User: What chemical problem does this site on a bacterial LytTR family transcriptional regulator pose for a 75-residue minibinder?

Target: MVKVDIKIDKDVLETTIIIVTNEIDDEVLKLQESIINLKPNLLSGFNGNRFEIIKEENIIRLYTSEGRVYIVTKDKEYVTRQTLQELENELNKNYFIRISRFDIINLDKIKSFDLSFVGTISVEMVNGDVLYVSRRKLKEVKSYLGI

Starting binder: SMEIEIEVKGKNIKLKVEYPERSQVNLVTLIGPSGKEIKAVLERENYSKNPTEEEVIKALKEDYPELEEIVEKLE

Here is the predicted structure of the unmutated complex.
């Protein structure tokens, strides 16, 4: 059990975490490693010639087309050098699911599903994009959605 | 878009193929003799956005081995 307190100190230049323990064991070292590896839920991408930071919560979908990987938000599409595989591994799995070789979607940005298709599910995103779950992913996606 | 007529188990059906720009699939509508429809999806792989009739038919048979069962239910 770890006790957590917050102390406000106006003279501090950067937020500091101190682990107070009676000895250093594997549990303490794992805790330190977990804290050091904390990262904001941020990605990056190119908007034309501009390199921009992208909040995960704003992402509608990520997809591949013609050898490039795109990140779609409400207002923009970004190009990334990361693969969909790398993105799938990094994104919060509570919100992002791989639906095909071509697409990862944000579950919070789904407008509706259409279950009338043979061998797939059609998914409409909040921006109007209509996507289709691949046959290989159908069982996994249905399990995620509880259907 | 593309329209194809094929025969499956003695039944003539029409295929209507569409190419949605924002997704990487070809949308295939199977249309029975009375006009009833069933929709299916073919994933685009290593071919152009404009597949030939032969490529569509081959892909449909490969991706839907149950095609005859699907067509039997199609009026």

Expert: The binder must cover exposed hydrophobic and aromatic side chains, including the target's F102, F117, V118 and Y132, while accommodating nearby charges of both signs: R61, R101, R135, E66, E77 and D129. All structures and binding effects here are predicted, not measured. Each trial is compared with the best design so far, called the reference.

User: The first trial is K49R. This loop lysine forms a salt bridge with target E66.

Expert: The score is essentially unchanged, and the starting design remains the reference. R49 finds no lasting partner, so that bridge probably contributes little.

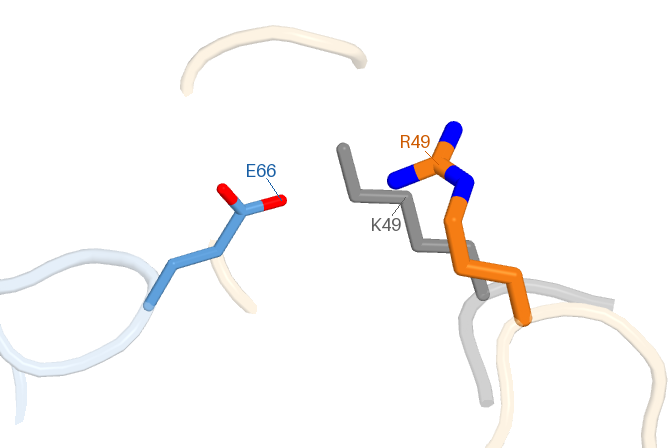
K49R beside target E66, with the old side chain gray, the new one orange and target residues blue. Each close-up shows one of several predicted models, with close polar atoms joined by dashes; a bond that most other predictions lack is treated as absent in the text.

User: What about A40G, in strand 4, where alanine only grazes target F117 and V118?

Expert: It scores above the reference and replaces it. Glycine grazes the same residues, and binder L27 loses its packing against target F117. The contacts do not explain the gain.

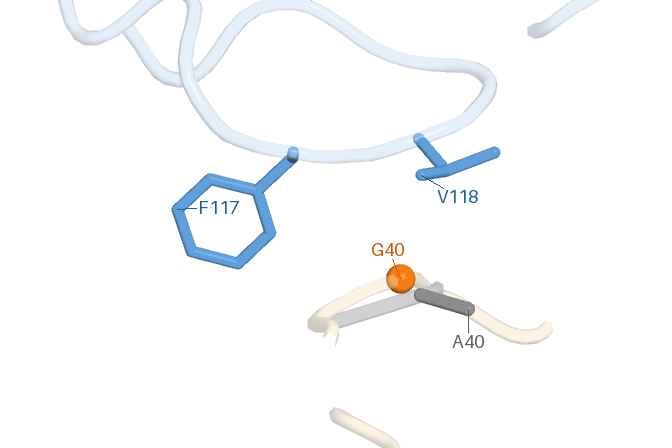
A40G with target F117 and V118.

User: Next is Y64N. This loop tyrosine hydrogen-bonds to the target's V118 backbone and rests against V118 and R135.

Expert: The predicted loss is large, and no reliable binding arrangement emerges. In this design, asparagine may be too short to supply the tyrosine's contacts.

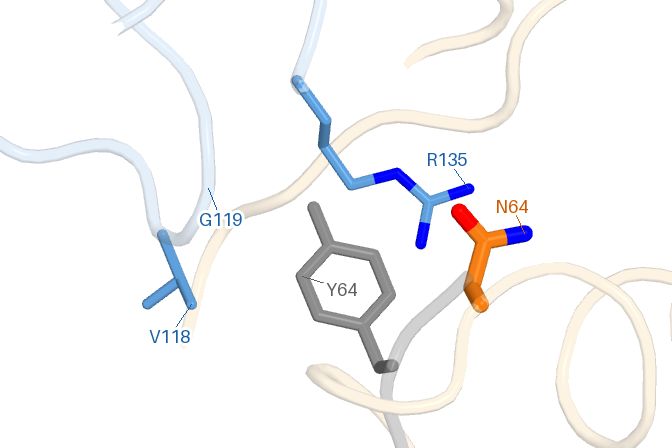
Y64N with target V118, G119 and R135.

User: And R22Q/K39L/K49E/Y64F? R22 bridges to target E77 and D129 and hydrogen-bonds to R61 through its backbone. K39 lies against target F117 and pairs backbones with V118. K49 now has no steady partner, and Y64 is as before.

Expert: The variant is far inferior by the score, and its placement is uncertain. Removing R22's charge or Y64's hydroxyl could matter, but neither is tested alone.

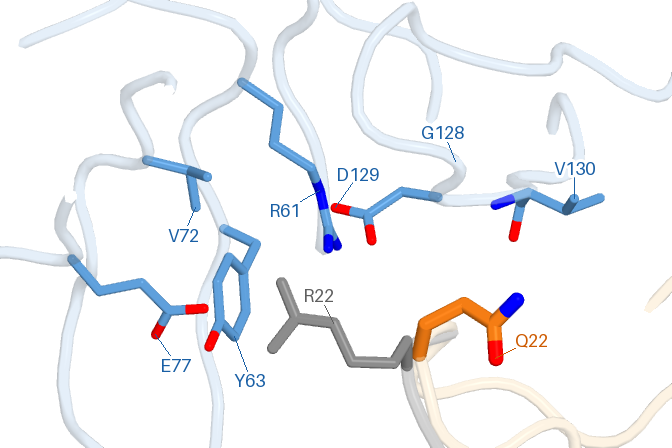
R22Q with target R61, Y63, V72, E77, G128, D129 and V130.

User: How does L27M/K39R/D63W/E66K fare? L27 touches target Y132, and K39 meets F117 and V118. Target R135 has a hydrogen bond with binder D63's backbone and a salt bridge with binder E66.

Expert: It scores far below the reference and cannot be placed with confidence. Lysine could repel target R135 and tryptophan could crowd it, though the effects are not separable.

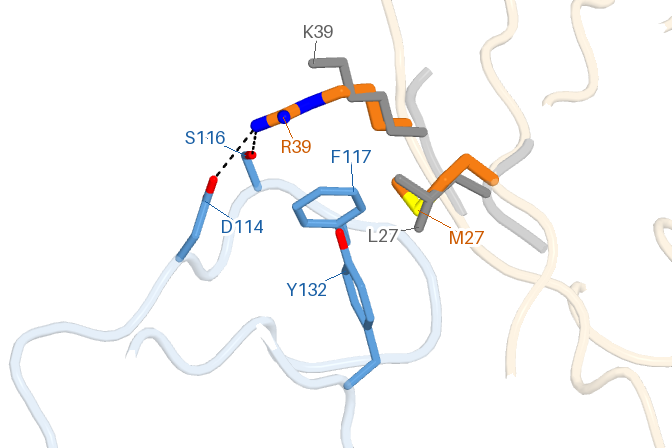
K39R and L27M with target D114, S116, F117 and Y132.

User: Consider V25I/I38L/E43L/E45S. V25, I38 and E43 touch target Y132, V118 and S134, respectively. E45 lies against target R101 and F102, forming a salt bridge with the arginine.

Expert: A large predicted loss follows, with no dependable model of the complex. Stripping acids from a loop near target arginines is a plausible cause, but the strand replacements may contribute.

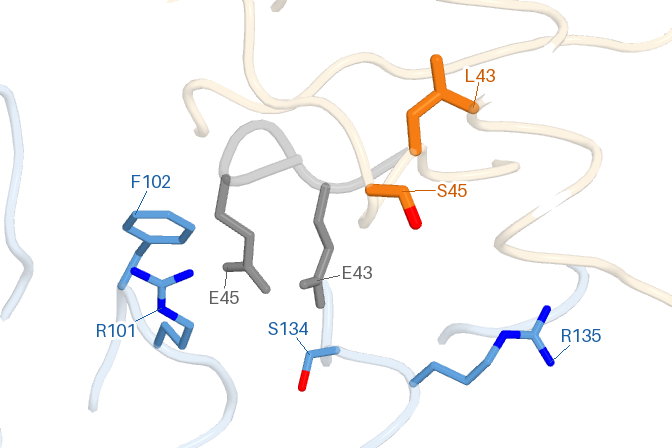
E45S and E43L, overlaid on the earlier design's pose, with target R101, F102, S134 and R135.

User: What does V41I do? This strand 4 valine sits against target T120 and Y132.

Expert: It scores level with the reference, so valine stays. Isoleucine touches the same residues, suggesting room for the extra carbon but no reward.

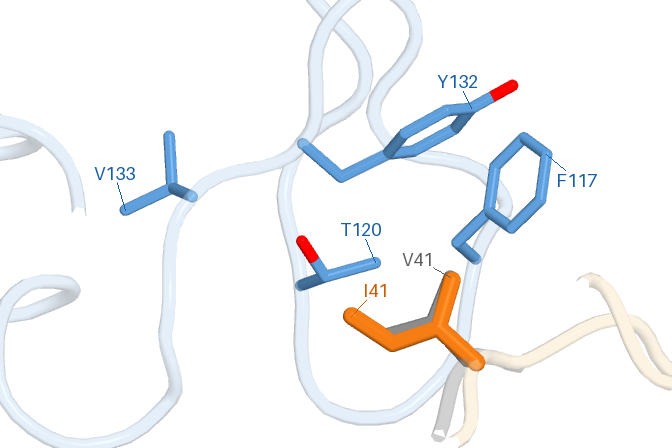
V41I with target F117, T120, Y132 and V133.

User: Then comes Q24L/L27I/V41I/E66D. Q24 touches target F102, L27 and V41 meet Y132, V41 also meets T120, and binder E66 bridges to R135.

Expert: This scores far below the reference, and the binder shifts. L24 adds target S65, I27 keeps Y132, I41 trades T120 for S134, and D66 retains the bridge. Binder E43 gains hydrogen bonds, but R22 loses its bond to target R61, and E45 leaves R101. Since V41I alone is neutral, the other replacements or their combination probably cause the loss.

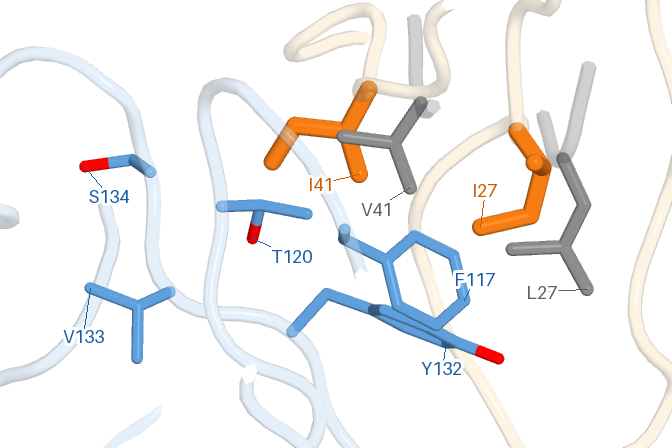
V41I and L27I with target F117, T120, Y132, V133 and S134.

User: What about E43D, where the loop glutamate rests on target S134?

Expert: The predicted loss is large, and the binding arrangement becomes uncertain. Aspartate keeps the charge but is one carbon shorter, so reach or loop geometry seems important.

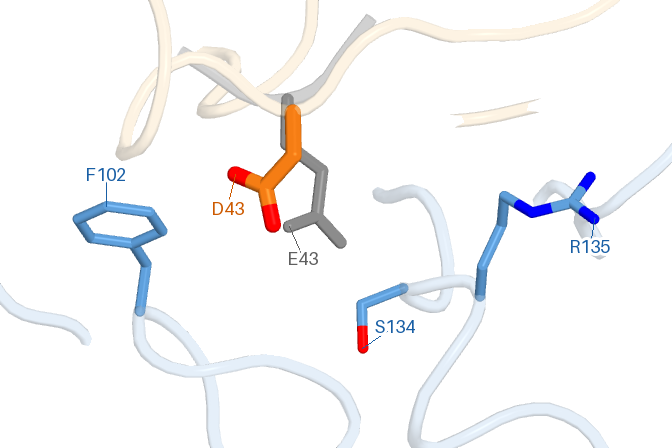
E43D with target F102, S134 and R135.

User: Next is P20D/N26Y/G40I/V41P. P20 and N26 lack steady target contacts, G40 grazes F117 and V118, and V41 touches T120 and Y132.

Expert: It is inferior by the score. D20 brushes target V130, Y26 finds nothing, I40 brushes F117, and P41 keeps valine's partners. Binder S23 and Q24 gain contacts, while Y64 loses target V118. Proline may disturb strand 4, or isoleucine may undo glycine's benefit.

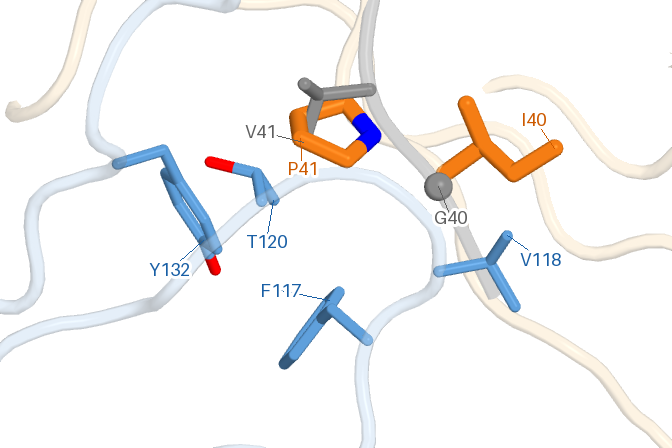
V41P and G40I with target F117, V118, T120 and Y132.

User: And P20D/V25N/R44Q/I70S? P20 and R44 have no lasting target partners, V25 lies against Y132, and I70 skims V118.

Expert: This is a predicted gain and becomes the reference. D20 skims target V130 and Y132, N25 only brushes Y132, Q44 packs against F102, and S70 still skims V118. Binder Q24 leaves target F102 and hydrogen-bonds to S65 and the T64 backbone, while S23 reaches L131. Binder V41 loses target T120, and Y64 loses its hydrogen bond to V118. Removing a positive charge near target R101 may help, but no replacement can be credited alone.

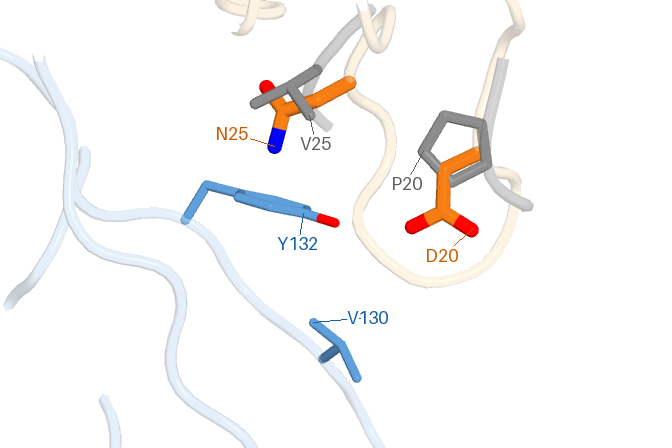
V25N and P20D with target V130 and Y132.

User: What happens with Q24S/N25K/E43Y/D63E? Q24 and N25 have those new contacts. E43 now touches target S134 and holds R135 by a salt bridge and a hydrogen bond to its backbone. D63's backbone also bonds to R135.

Expert: The score falls far below the reference's, without a trustworthy placement. Serine may not reach glutamine's partners, and tyrosine cannot form glutamate's salt bridge, though the cause is unresolved.

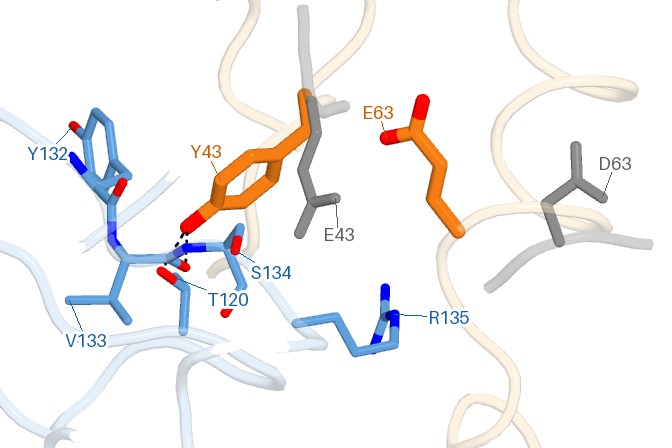
E43Y and D63E with target T120, Y132, V133, S134 and R135.

User: How about Q44V, where the loop glutamine lies against target F102?

Expert: A large loss is predicted. Valine merely grazes target R101, and binder E43 and E45 lose their salt bridges to R135 and R101. Unlike arginine or glutamine, valine branches close to the backbone, which may distort this loop.

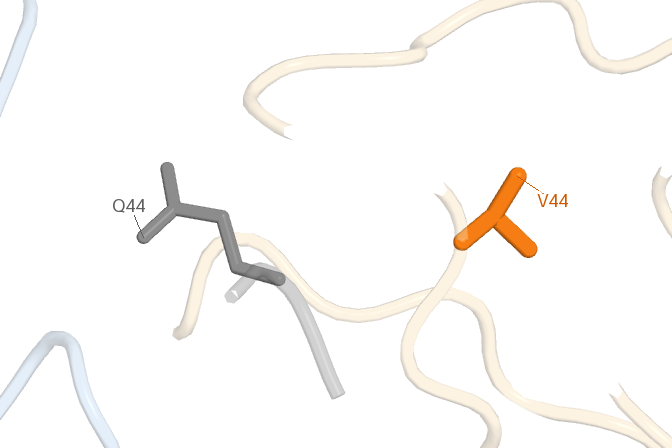
Q44V, with the old binder overlaid on the new pose and no target residue close enough to draw.

User: Next is E7K, in strand 1, where glutamate has no steady target contact.

Expert: The score hardly moves, so the reference stands. Lysine also finds no partner, which probably explains the tolerance, although binder E45 loses a salt bridge to target R136.

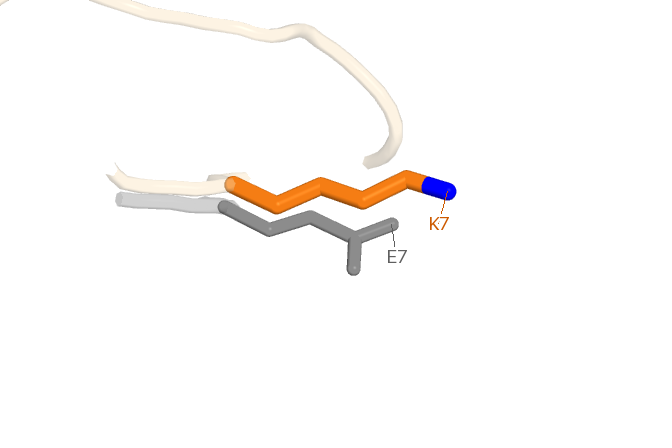
E7K, with no target residue close enough to draw.

User: Now Y64N is applied to the current reference, where the tyrosine rests against target R135.

Expert: It is superior by the score and is carried forward. N64 has no steady contact, but binder Q24, N25 and Y47 gain packing on target F102, Y132 and R101, respectively. Binder V41 loses target F117, Q44 loses F102, and E43 loses its R135 salt bridge. Unlike in the earlier trial, the tyrosine has already lost its bond to target V118, so removing it may cost less and let the interface resettle.

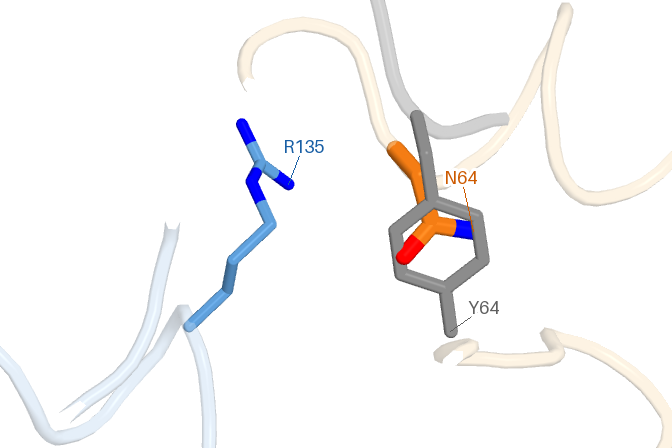
Y64N with target R135.

User: What about P65K? This helix 2 proline packs against target R135.

Expert: It scores far below the reference. Lysine makes no lasting contact, and binder E66 loses target G119 and its R135 bridge. Proline may hold the helix's start in shape, and lysine may repel the arginine.

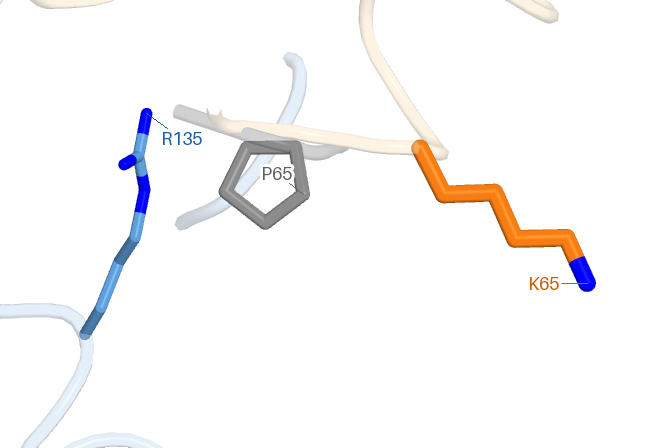
P65K with target R135.

User: And E66Q, where the binder's glutamate touches target G119 and bridges to R135?

Expert: There is no clear predicted change, so glutamate stays. Glutamine still touches target G119 and hydrogen-bonds to its backbone. Binder D63's backbone bonds to target R135, while Y47 loses R101. The new hydrogen bonds may offset the lost bridge.

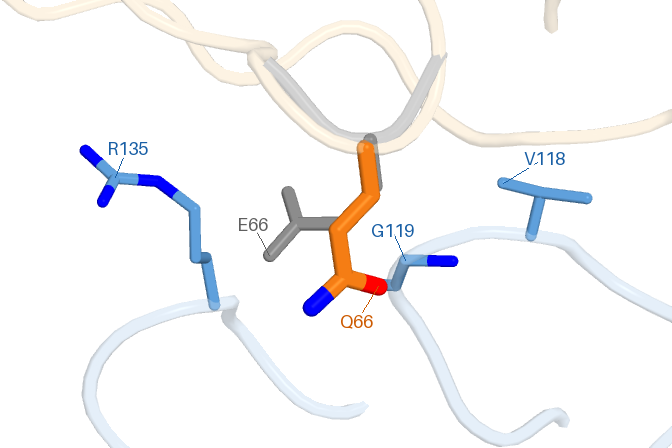
E66Q with target V118, G119 and R135.

User: Which design is best overall?

Expert: The one carrying P20D/V25N/A40G/R44Q/Y64N/I70S scores far above the start and has a confidently predicted interface.

Final binder: SMEIEIEVKGKNIKLKVEYDERSQNNLVTLIGPSGKEIKGVLEQENYSKNPTEEEVIKALKEDNPELEESVEKLE

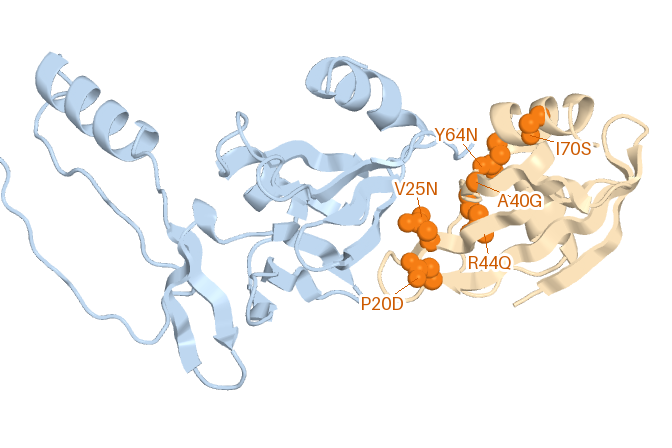
The final complex, with the target pale blue, the binder pale orange and side chains differing from the start as orange spheres.

User: What does this target want from a binder?

Expert: The predictions favor a strand surface covering target Y132, F117 and V118, using binder N25, L27, I38, K39 and valine or isoleucine at 41, with K39's backbone bonded to V118. Binder R22 supplies a positive charge for target E77 and D129, and Q24 offers hydrogen bonds to T64 and S65, though neither is tested alone.

Single replacements give firmer guidance. On the binder, they favor glycine at 40, glutamate at 43, glutamine over valine at 44, and proline at 65 against target R135. Position 66 accepts glutamate or glutamine. Avoid shortening E43, branching near the backbone at 44, or putting lysine at 65. Position 64 depends on context: tyrosine is favored while it bonds to target V118, and asparagine in the later design, where that bond is gone.